# Mutations in a minibinder directed at bacteriohemerythrin

The binder covered a largely helical surface of bacteriohemerythrin from *Methylococcus capsulatus*, where aliphatic and aromatic side chains form a patch bordered by charged residues. Every structure and outcome described here was computed, and none came from measurement.

Target sequence: MALMTWTAAEFGTNVGFADDQHKTIFDMVNKLHDTAATGNRSEIGKQLDALIDYVVMHFKSEETEMQKKGYADFAAHKAEHDKLVGVCADLQKKFHAGEAEVNQDTTRFVRDWLVNHIPKVDKLYGPCLSA

Starting binder, 94 residues: SKTLWEAALDMAREAAAGKMDASNFLPNFGLLFVLVPKKPSRRIVREIVRQFRRLIRYLRREIRRSKSRKEKRDLREQLRSARRLFARFRRKNQ

Predicted starting complex, target first:
Amino acid sequence: MALMTWTAAEFGTNVGFADDQHKTIFDMVNKLHDTAATGNRSEIGKQLDALIDYVVMHFKSEETEMQKKGYADFAAHKAEHDKLVGVCADLQKKFHAGEAEVNQDTTRFVRDWLVNHIPKVDKLYGPCLSA
Amino acid sequence: SKTLWEAALDMAREAAAGKMDASNFLPNFGLLFVLVPKKPSRRIVREIVRQFRRLIRYLRREIRRSKSRKEKRDLREQLRSARRLFARFRRKNQ
């Protein structure tokens, strides 16, 4: 069973590029979750780097569109993105230095962030960005 | 410059003050918490414990103030998550 399953009812934002990118993130988290259980540090590192790179690009895509459309809560939304990016960058740095591990708890916390952020925060930009 | 645990404490302070939503704080704290095998200093542990207790009191107040059934449900889920993560933190850092 996958750790995360995307559905329009729970995660749809009415913004096509965001929905597509969210699906990709779920797939990357699911893959990392399964790989984390193997303990293969080389493969975990590759997938962690790819996930973080994609998440950063995804946040920039949302932020660019929010700015373009004059979304009123852009600053508060970006602040949530910046916090997670900072935590992920620290994780990435420490993991490659051998000072931290990535396990299935790591991906469960990433899931927890996503399942709250997308329905509660991303959905709010739908009317503005879809207009 | 800022240590991992100082960053975690700063987030806990923001959440307890209502400046960072608990549904954003708790996953980020969890990620920082699972990153490091090394335990924080006793001073940092005490400060994090204090902020978690403040956060729990804050969430209970917000539940009482809320007029929305959906909002109350969301806040209760946040409170439950905060208590579970706090208990887990205390067990690891006793």
């Amino acid at each position: 069973m996958a750790l995360m399953t995307w559905t329009a009812a729970e995660f749809g934002t009415n913004v096509g590029f965001a929905d597509d990118q969210h699906k990709t993130i779920f797939d990357m988290v699911n893959k990392l979750h399964d790989t984390a259980a193997t303990g293969n540090r080389s493969e975990i590192g590759k997938q962690l780097d790819a996930l973080i790179d994609y998440v950063v690009m995804h946040f920039k895509s949302e932020e660019t569109e929010m700015q373009k459309k004059g979304y009123a809560d852009f600053a508060a939304h970006k602040a949530e993105h910046d916090k997670l990016v900072g935590v992920c960058a620290d994780l990435q740095k420490k993991f490659h230095a051998g000072e931290a591990e990535v396990n299935q708890d790591t991906t469960r916390f990433v899931r927890d962030w996503l399942v709250n952020h997308i329905p509660k925060v991303d959905k709010l930009y739908g009317p503005c960005l879809s207009a | 410059s800022k240590t991992l645990w100082e960053a975690a404490l700063d987030m806990a302070r923001e959440a307890a003050a209502g400046k960072m939503d608990a549904s954003n704080f708790l996953p980020n704290f969890g990620l920082l918490f699972v990153l490091v095998p090394k335990k924080p200093s006793r001073r940092i542990v005490r400060e994090i414990v204090r902020q978690f207790r403040r956060l729990i009191r804050y969430l209970r107040r917000e539940i009482r103030r809320s007029k929305s059934r959906k909002e109350k449900r969301d806040l209760r889920e946040q409170l439950r998550s905060a208590r579970r993560l706090f208990a887990r933190f205390r067990r690891k850092n006793q």

Each variant was made from, and ranked against, the best design up to that point, termed the template.

## 1. L31→Y/L32→K

In binder helix 2, L31 lay against target V87, T106, F109 and V110, while L32 also met V87. Predicted affinity fell sharply, and the template was kept. The variant could not be placed reliably on the target. A bulky phenol and a charged amine may have suited this mostly nonpolar patch poorly, although their effects were not separated.

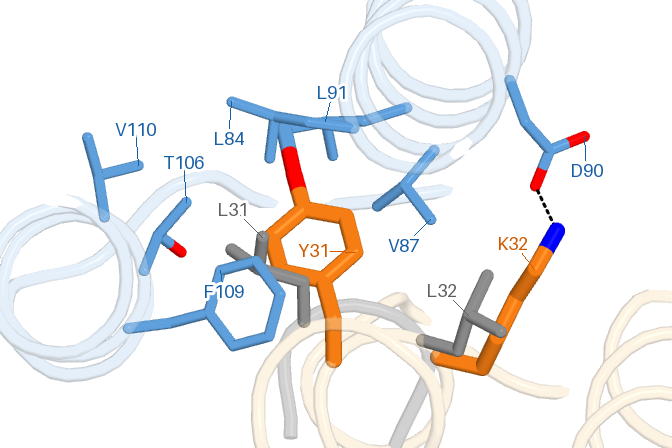
L31→Y/L32→K near target V87, T106, F109 and V110, with old side chains in gray, new ones in orange and target residues in blue. Here and below, any dashes link polar atoms that lie close in one sampled model; a bond that most other predictions lack is treated as absent in the text.

## 2. S1→Q/N28→I/L35→S

Binder S1 had no stable partner, whereas N28 and L35, in helix 2, touched target V87 and L91, respectively. Carrying these mutations, the binder was predicted to attach far less firmly, and they were dropped. No well-defined complex emerged, so the loss could not be traced to a particular contact.

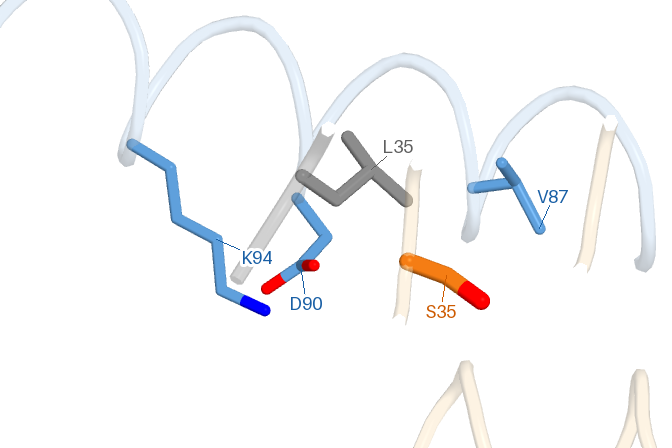
L35→S with target V87, D90 and K94, the old binder superposed on the new pose.

## 3. N24→D

N24, in binder helix 2, rested against target E80 and hydrogen-bonded to target W113. In predicted binding, aspartate made the binder far inferior to the template, which stayed in place. The modelled orientation was uncertain, but repulsion between the new carboxylate and E80 may have contributed.

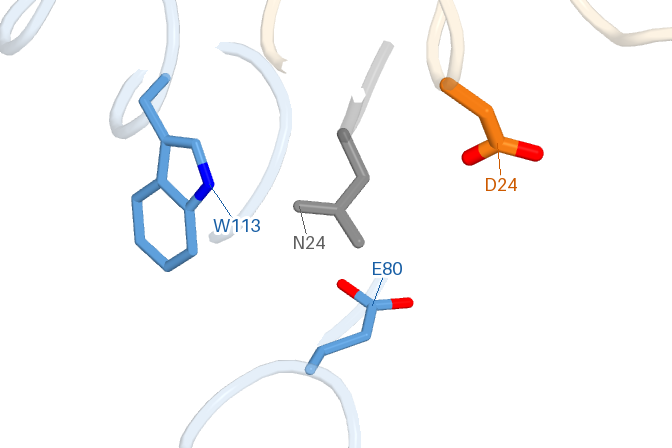
N24→D beside target E80 and W113.

## 4. N24→S

The same asparagine, the partner of target E80 and W113, was changed to serine. Relative to the template, this variant was expected to bind far worse and was set aside. It too lacked a dependable pose. Because serine is neutral, charge alone could not explain both results, suggesting that the amide's reach and hydrogen bonding mattered.

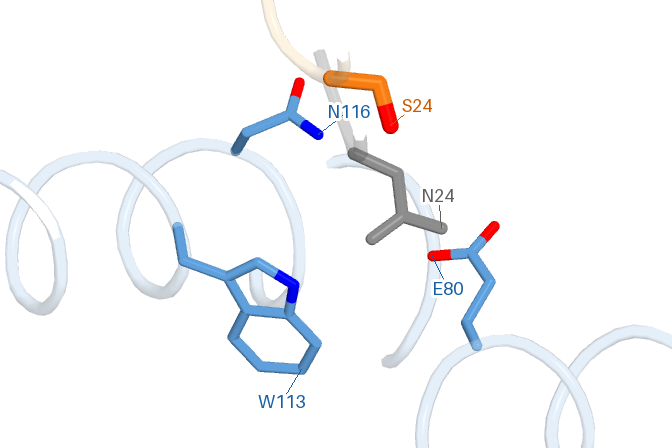
N24→S with target E80, W113 and N116.

## 5. L85→W

L85, in binder helix 4, leaned on target F109. Of variant and template, the variant was predicted to be much the weaker and was not retained. Its position on the target was unresolved. Tryptophan is also hydrophobic, but its indole may have been too large for the space that leucine filled.

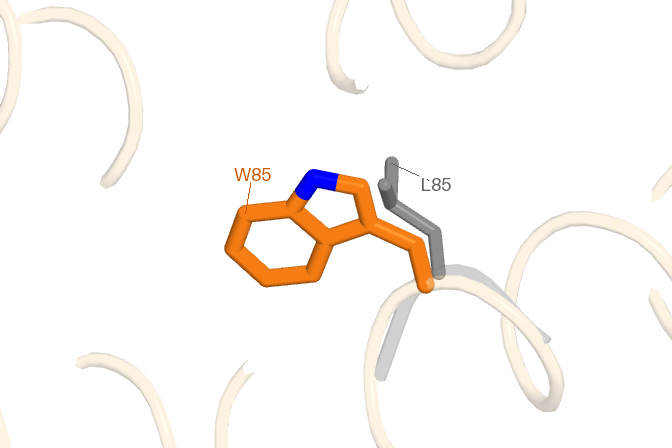
L85→W, with the old binder overlaid on the new pose.

## 6. P27→Y/N28→I

In binder helix 2, P27 sat against target D112 and W113, and N28 against target V87. Computed affinity worsened greatly, leaving the template unchanged. No trustworthy arrangement of the two proteins was obtained. Loss of the compact proline ring or of the polar amide could have disturbed the fit.

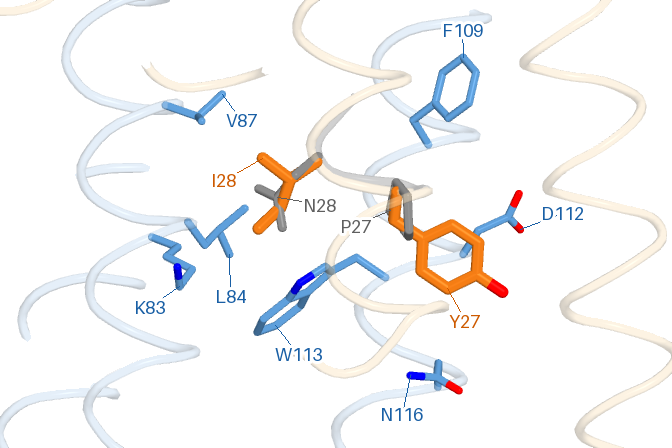
P27→Y/N28→I facing target V87, D112 and W113.

## 7. P37→K

P37, in the binder loop after helix 2, only grazed target E99. With lysine there, the binder was predicted to attach more firmly, and it became the template. K37 hydrogen-bonded to the backbone of target G98, lay along E99 and E101, and formed a salt bridge with E101. A long, positively charged side chain appeared to complement this acidic target loop.

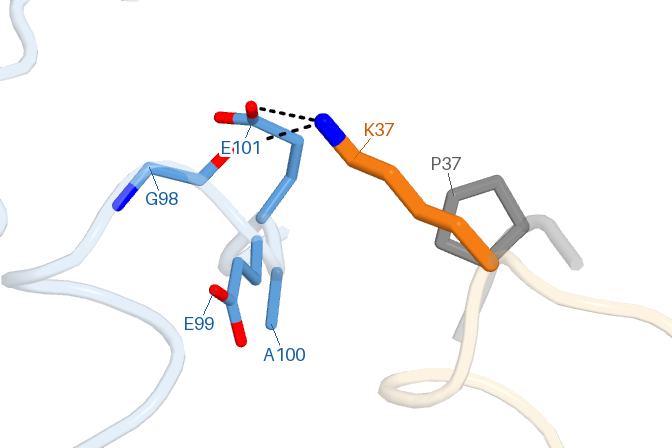
P37→K alongside target G98, E99, A100 and E101.

## 8. L4→R/S23→E/L35→M

In the new template, L4 of helix 1 contacted target D90 and K94. In binder helix 2, S23 touched target N116 and hydrogen-bonded to K120, while L35 met target L91. The mutations made the binder inferior in predicted binding and were not carried forward.

Binder R4 and E23 formed salt bridges with target D90 and K120, respectively, and M35 reached target L91, A100, E101 and T106. However, R4 also approached the like charge of target K94. That repulsion might have offset the added contacts, though no variant isolated it.

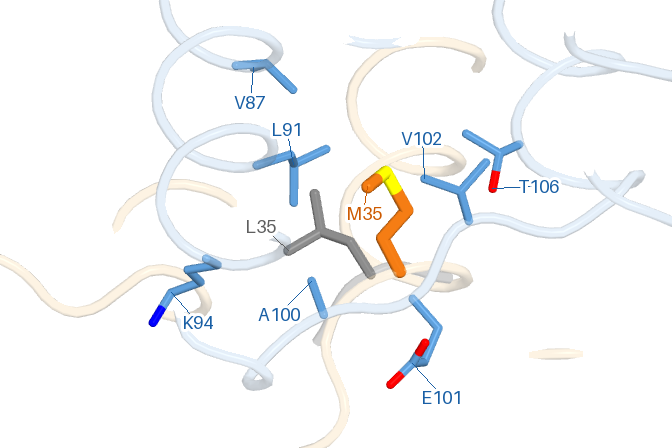
L35→M among target L91, A100, E101 and T106.

## 9. P27→Q/N28→L/Q78→R

Binder P27 adjoined target D112 and W113, N28 met target V87, and Q78 in helix 4 brushed target K120. The variant was expected to bind far worse than the template and was discarded.

Q27 gained a hydrogen bond to the backbone of target D112, and L28 spread across target K83, L84, V87 and W113. Binder E14 paired with K83, but binder M11 and M20 lost contact with it, S23 left target N116, and R78 lay near the positive target K120. Local gains seemingly came at the expense of the wider fit.

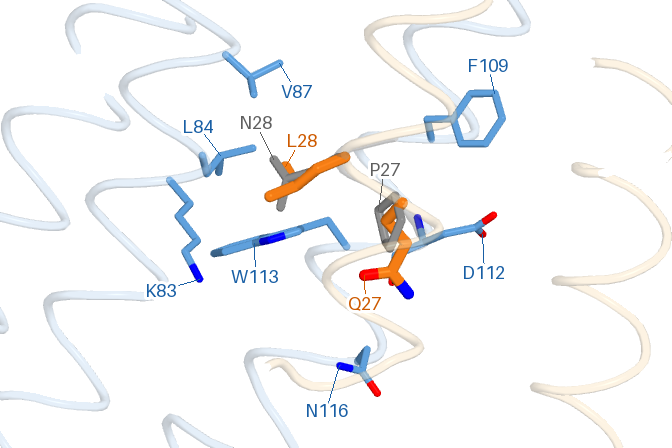
P27→Q/N28→L against target K83, L84, V87, D112 and W113.

## 10. N28→A/F89→Y

Binder N28 bordered target V87, whereas F89 in helix 4 made no lasting contact. In the computed comparison, the variant bound much more weakly, so the template stood. Its placement was too uncertain to explain why. Every variant altering N28 had fared badly, but each carried other mutations too.

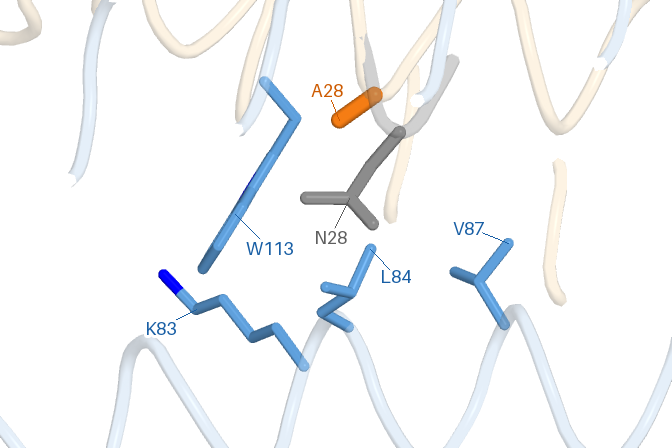
N28→A near target K83, L84, V87 and W113.

## 11. N24→D/N28→I/R88→L

Binder N24 engaged target E80 and W113, N28 touched target V87, and R88 in helix 4 formed a salt bridge with target D105. Predicted affinity dropped steeply, and the variant was rejected.

Although I28 contacted V87 and W113, D24 lost the hydrogen bond and sat near the negative E80, and L88 had no stable partner. Despite some gains elsewhere, binder M11 and M20 left target K83, and L31 left target V87. The result was consistent with N24→D alone, though the lost salt bridge may have added to it.

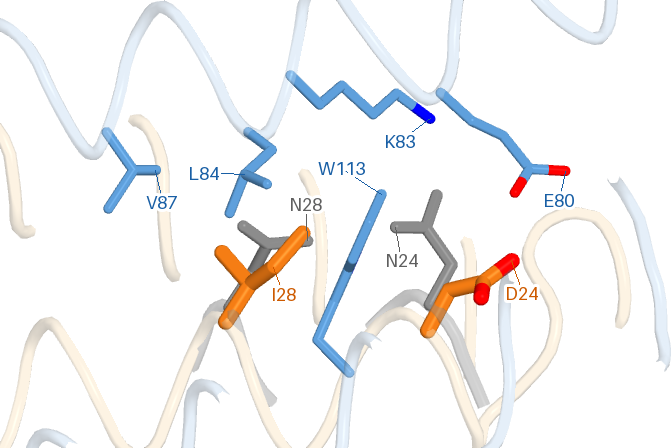
N24→D/N28→I with target E80, V87 and W113.

## 12. K37→Y

Binder K37 held the target loop through G98, E99 and E101. Carrying tyrosine instead, the binder was predicted to attach far less firmly, and lysine was kept. No reliable complex was modelled. A neutral, rigid ring presumably could not reproduce the interactions of a flexible, charged side chain.

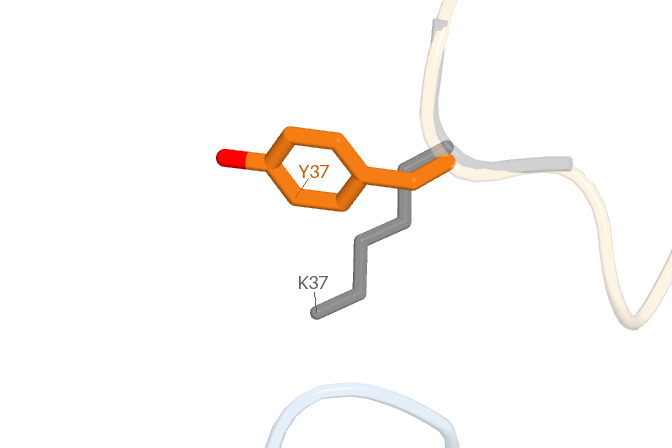
K37→Y, with the old binder superposed on the new pose.

## 13. D74→S

D74, in binder helix 4, made only marginal contact with target K120. In modelled binding, serine left the binder far inferior to the template and was not adopted. S74 hydrogen-bonded to K120, yet binder L4 lost target D90 and K94, and M20 lost target K83. Removing a negative charge near K120 may have shifted the binder, but the local contacts did not explain so large a decline.

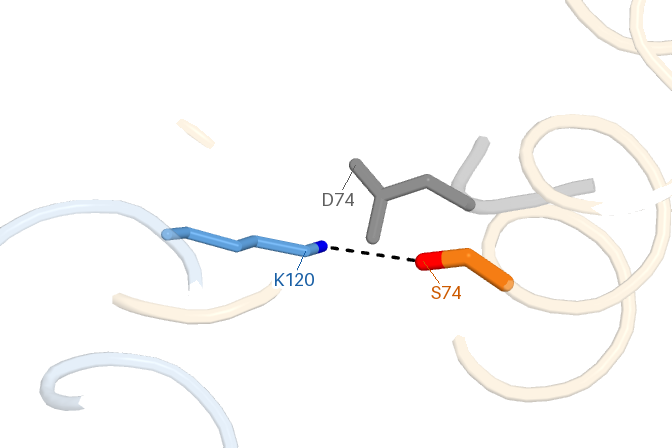
D74→S beside target K120.

## 14. D21→A/L32→I

Binder loop residue D21 scarcely reached target K120, and L32 rested on target V87. Relative to the template, this variant was expected to bind better, and both mutations were carried forward with K37.

I32 still touched V87 and A21 had no steady partner, while binder N28 and L31 lost contact with target V87 and V110, respectively. These contacts did not account for the gain. Relief of repulsion was one possibility, since D21 had approached target E80 in variant 8, but neither mutation was tested alone.

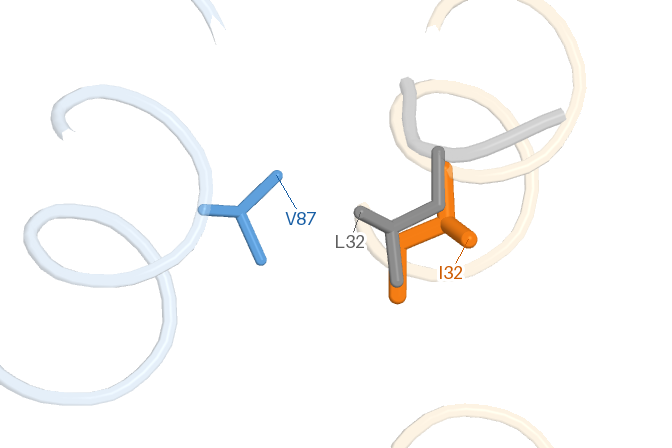
L32→I against target V87.

## 15. A7→K/L35→S/K70→R

Binder A7 in helix 1 and K70 in helix 4 had no persistent contacts, while L35 lay against target L91 and K94. The variant was predicted to bind more tightly than the template and replaced it.

K7 formed a salt bridge with target D90, and R70 remained unengaged. S35 still touched target L91 and hydrogen-bonded to target T106 and the E101 backbone. Elsewhere, binder E14 paired with target K83, L4 reached target L91, and N28 regained target V87. The new polar contacts plausibly helped together. Since L35→S also occurred in the unfavorable variant 2, serine could not be credited by itself.

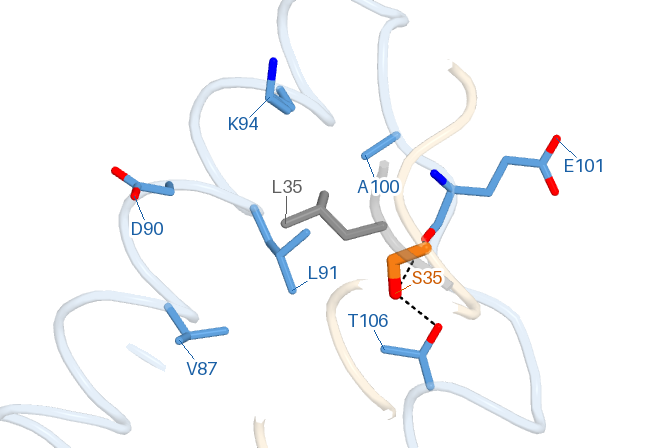
L35→S among target L91, K94, E101 and T106.

## Final design and target preferences

Variant 15 was the best overall, combining A7→K/D21→A/L32→I/L35→S/P37→K/K70→R. It was predicted to bind far better than the starting design, with a confidently modelled interface.

Final sequence: SKTLWEKALDMAREAAAGKMAASNFLPNFGLIFVSVKKKPSRRIVREIVRQFRRLIRYLRREIRRSKSRREKRDLREQLRSARRLFARFRRKNQ

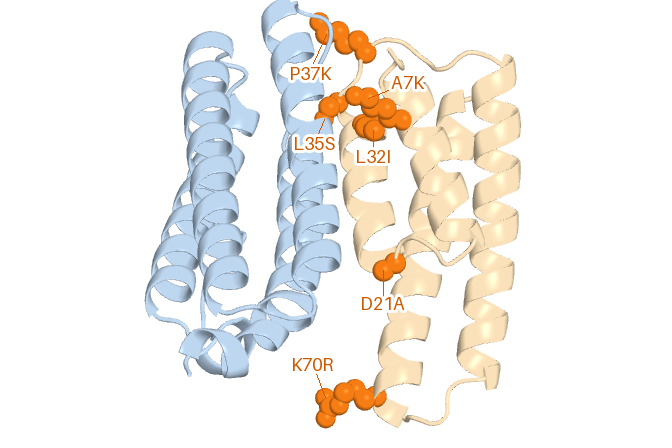
The whole final complex, with the target in pale blue, the binder in pale orange and side chains differing from the start as orange spheres.

The predictions favored an interface centred on binder helix 2, with moderately sized aliphatic residues (L31, I32 and V34, joined by L85 of helix 4) covering target V87, T106 and F109. Beside target W113, they favored asparagine at binder position 24. Retaining compact P27 and polar N28 was also preferred, although that evidence came only from combined mutations.

Around this core, the favored design offered complementary charges: binder K7 to target D90, E14 to target K83, R88 to target D105, and K37 to the acidic target loop. It also kept D74 and, in this context, a small hydrogen-bonding residue at position 35. The predictions argued against large aromatics at binder positions 37 and 85, aspartate or serine at 24, and added bulk together with charge at 31 and 32. Extra local contacts were generally not favored when helix 1 and the adjoining binder loop lost their packing against the target.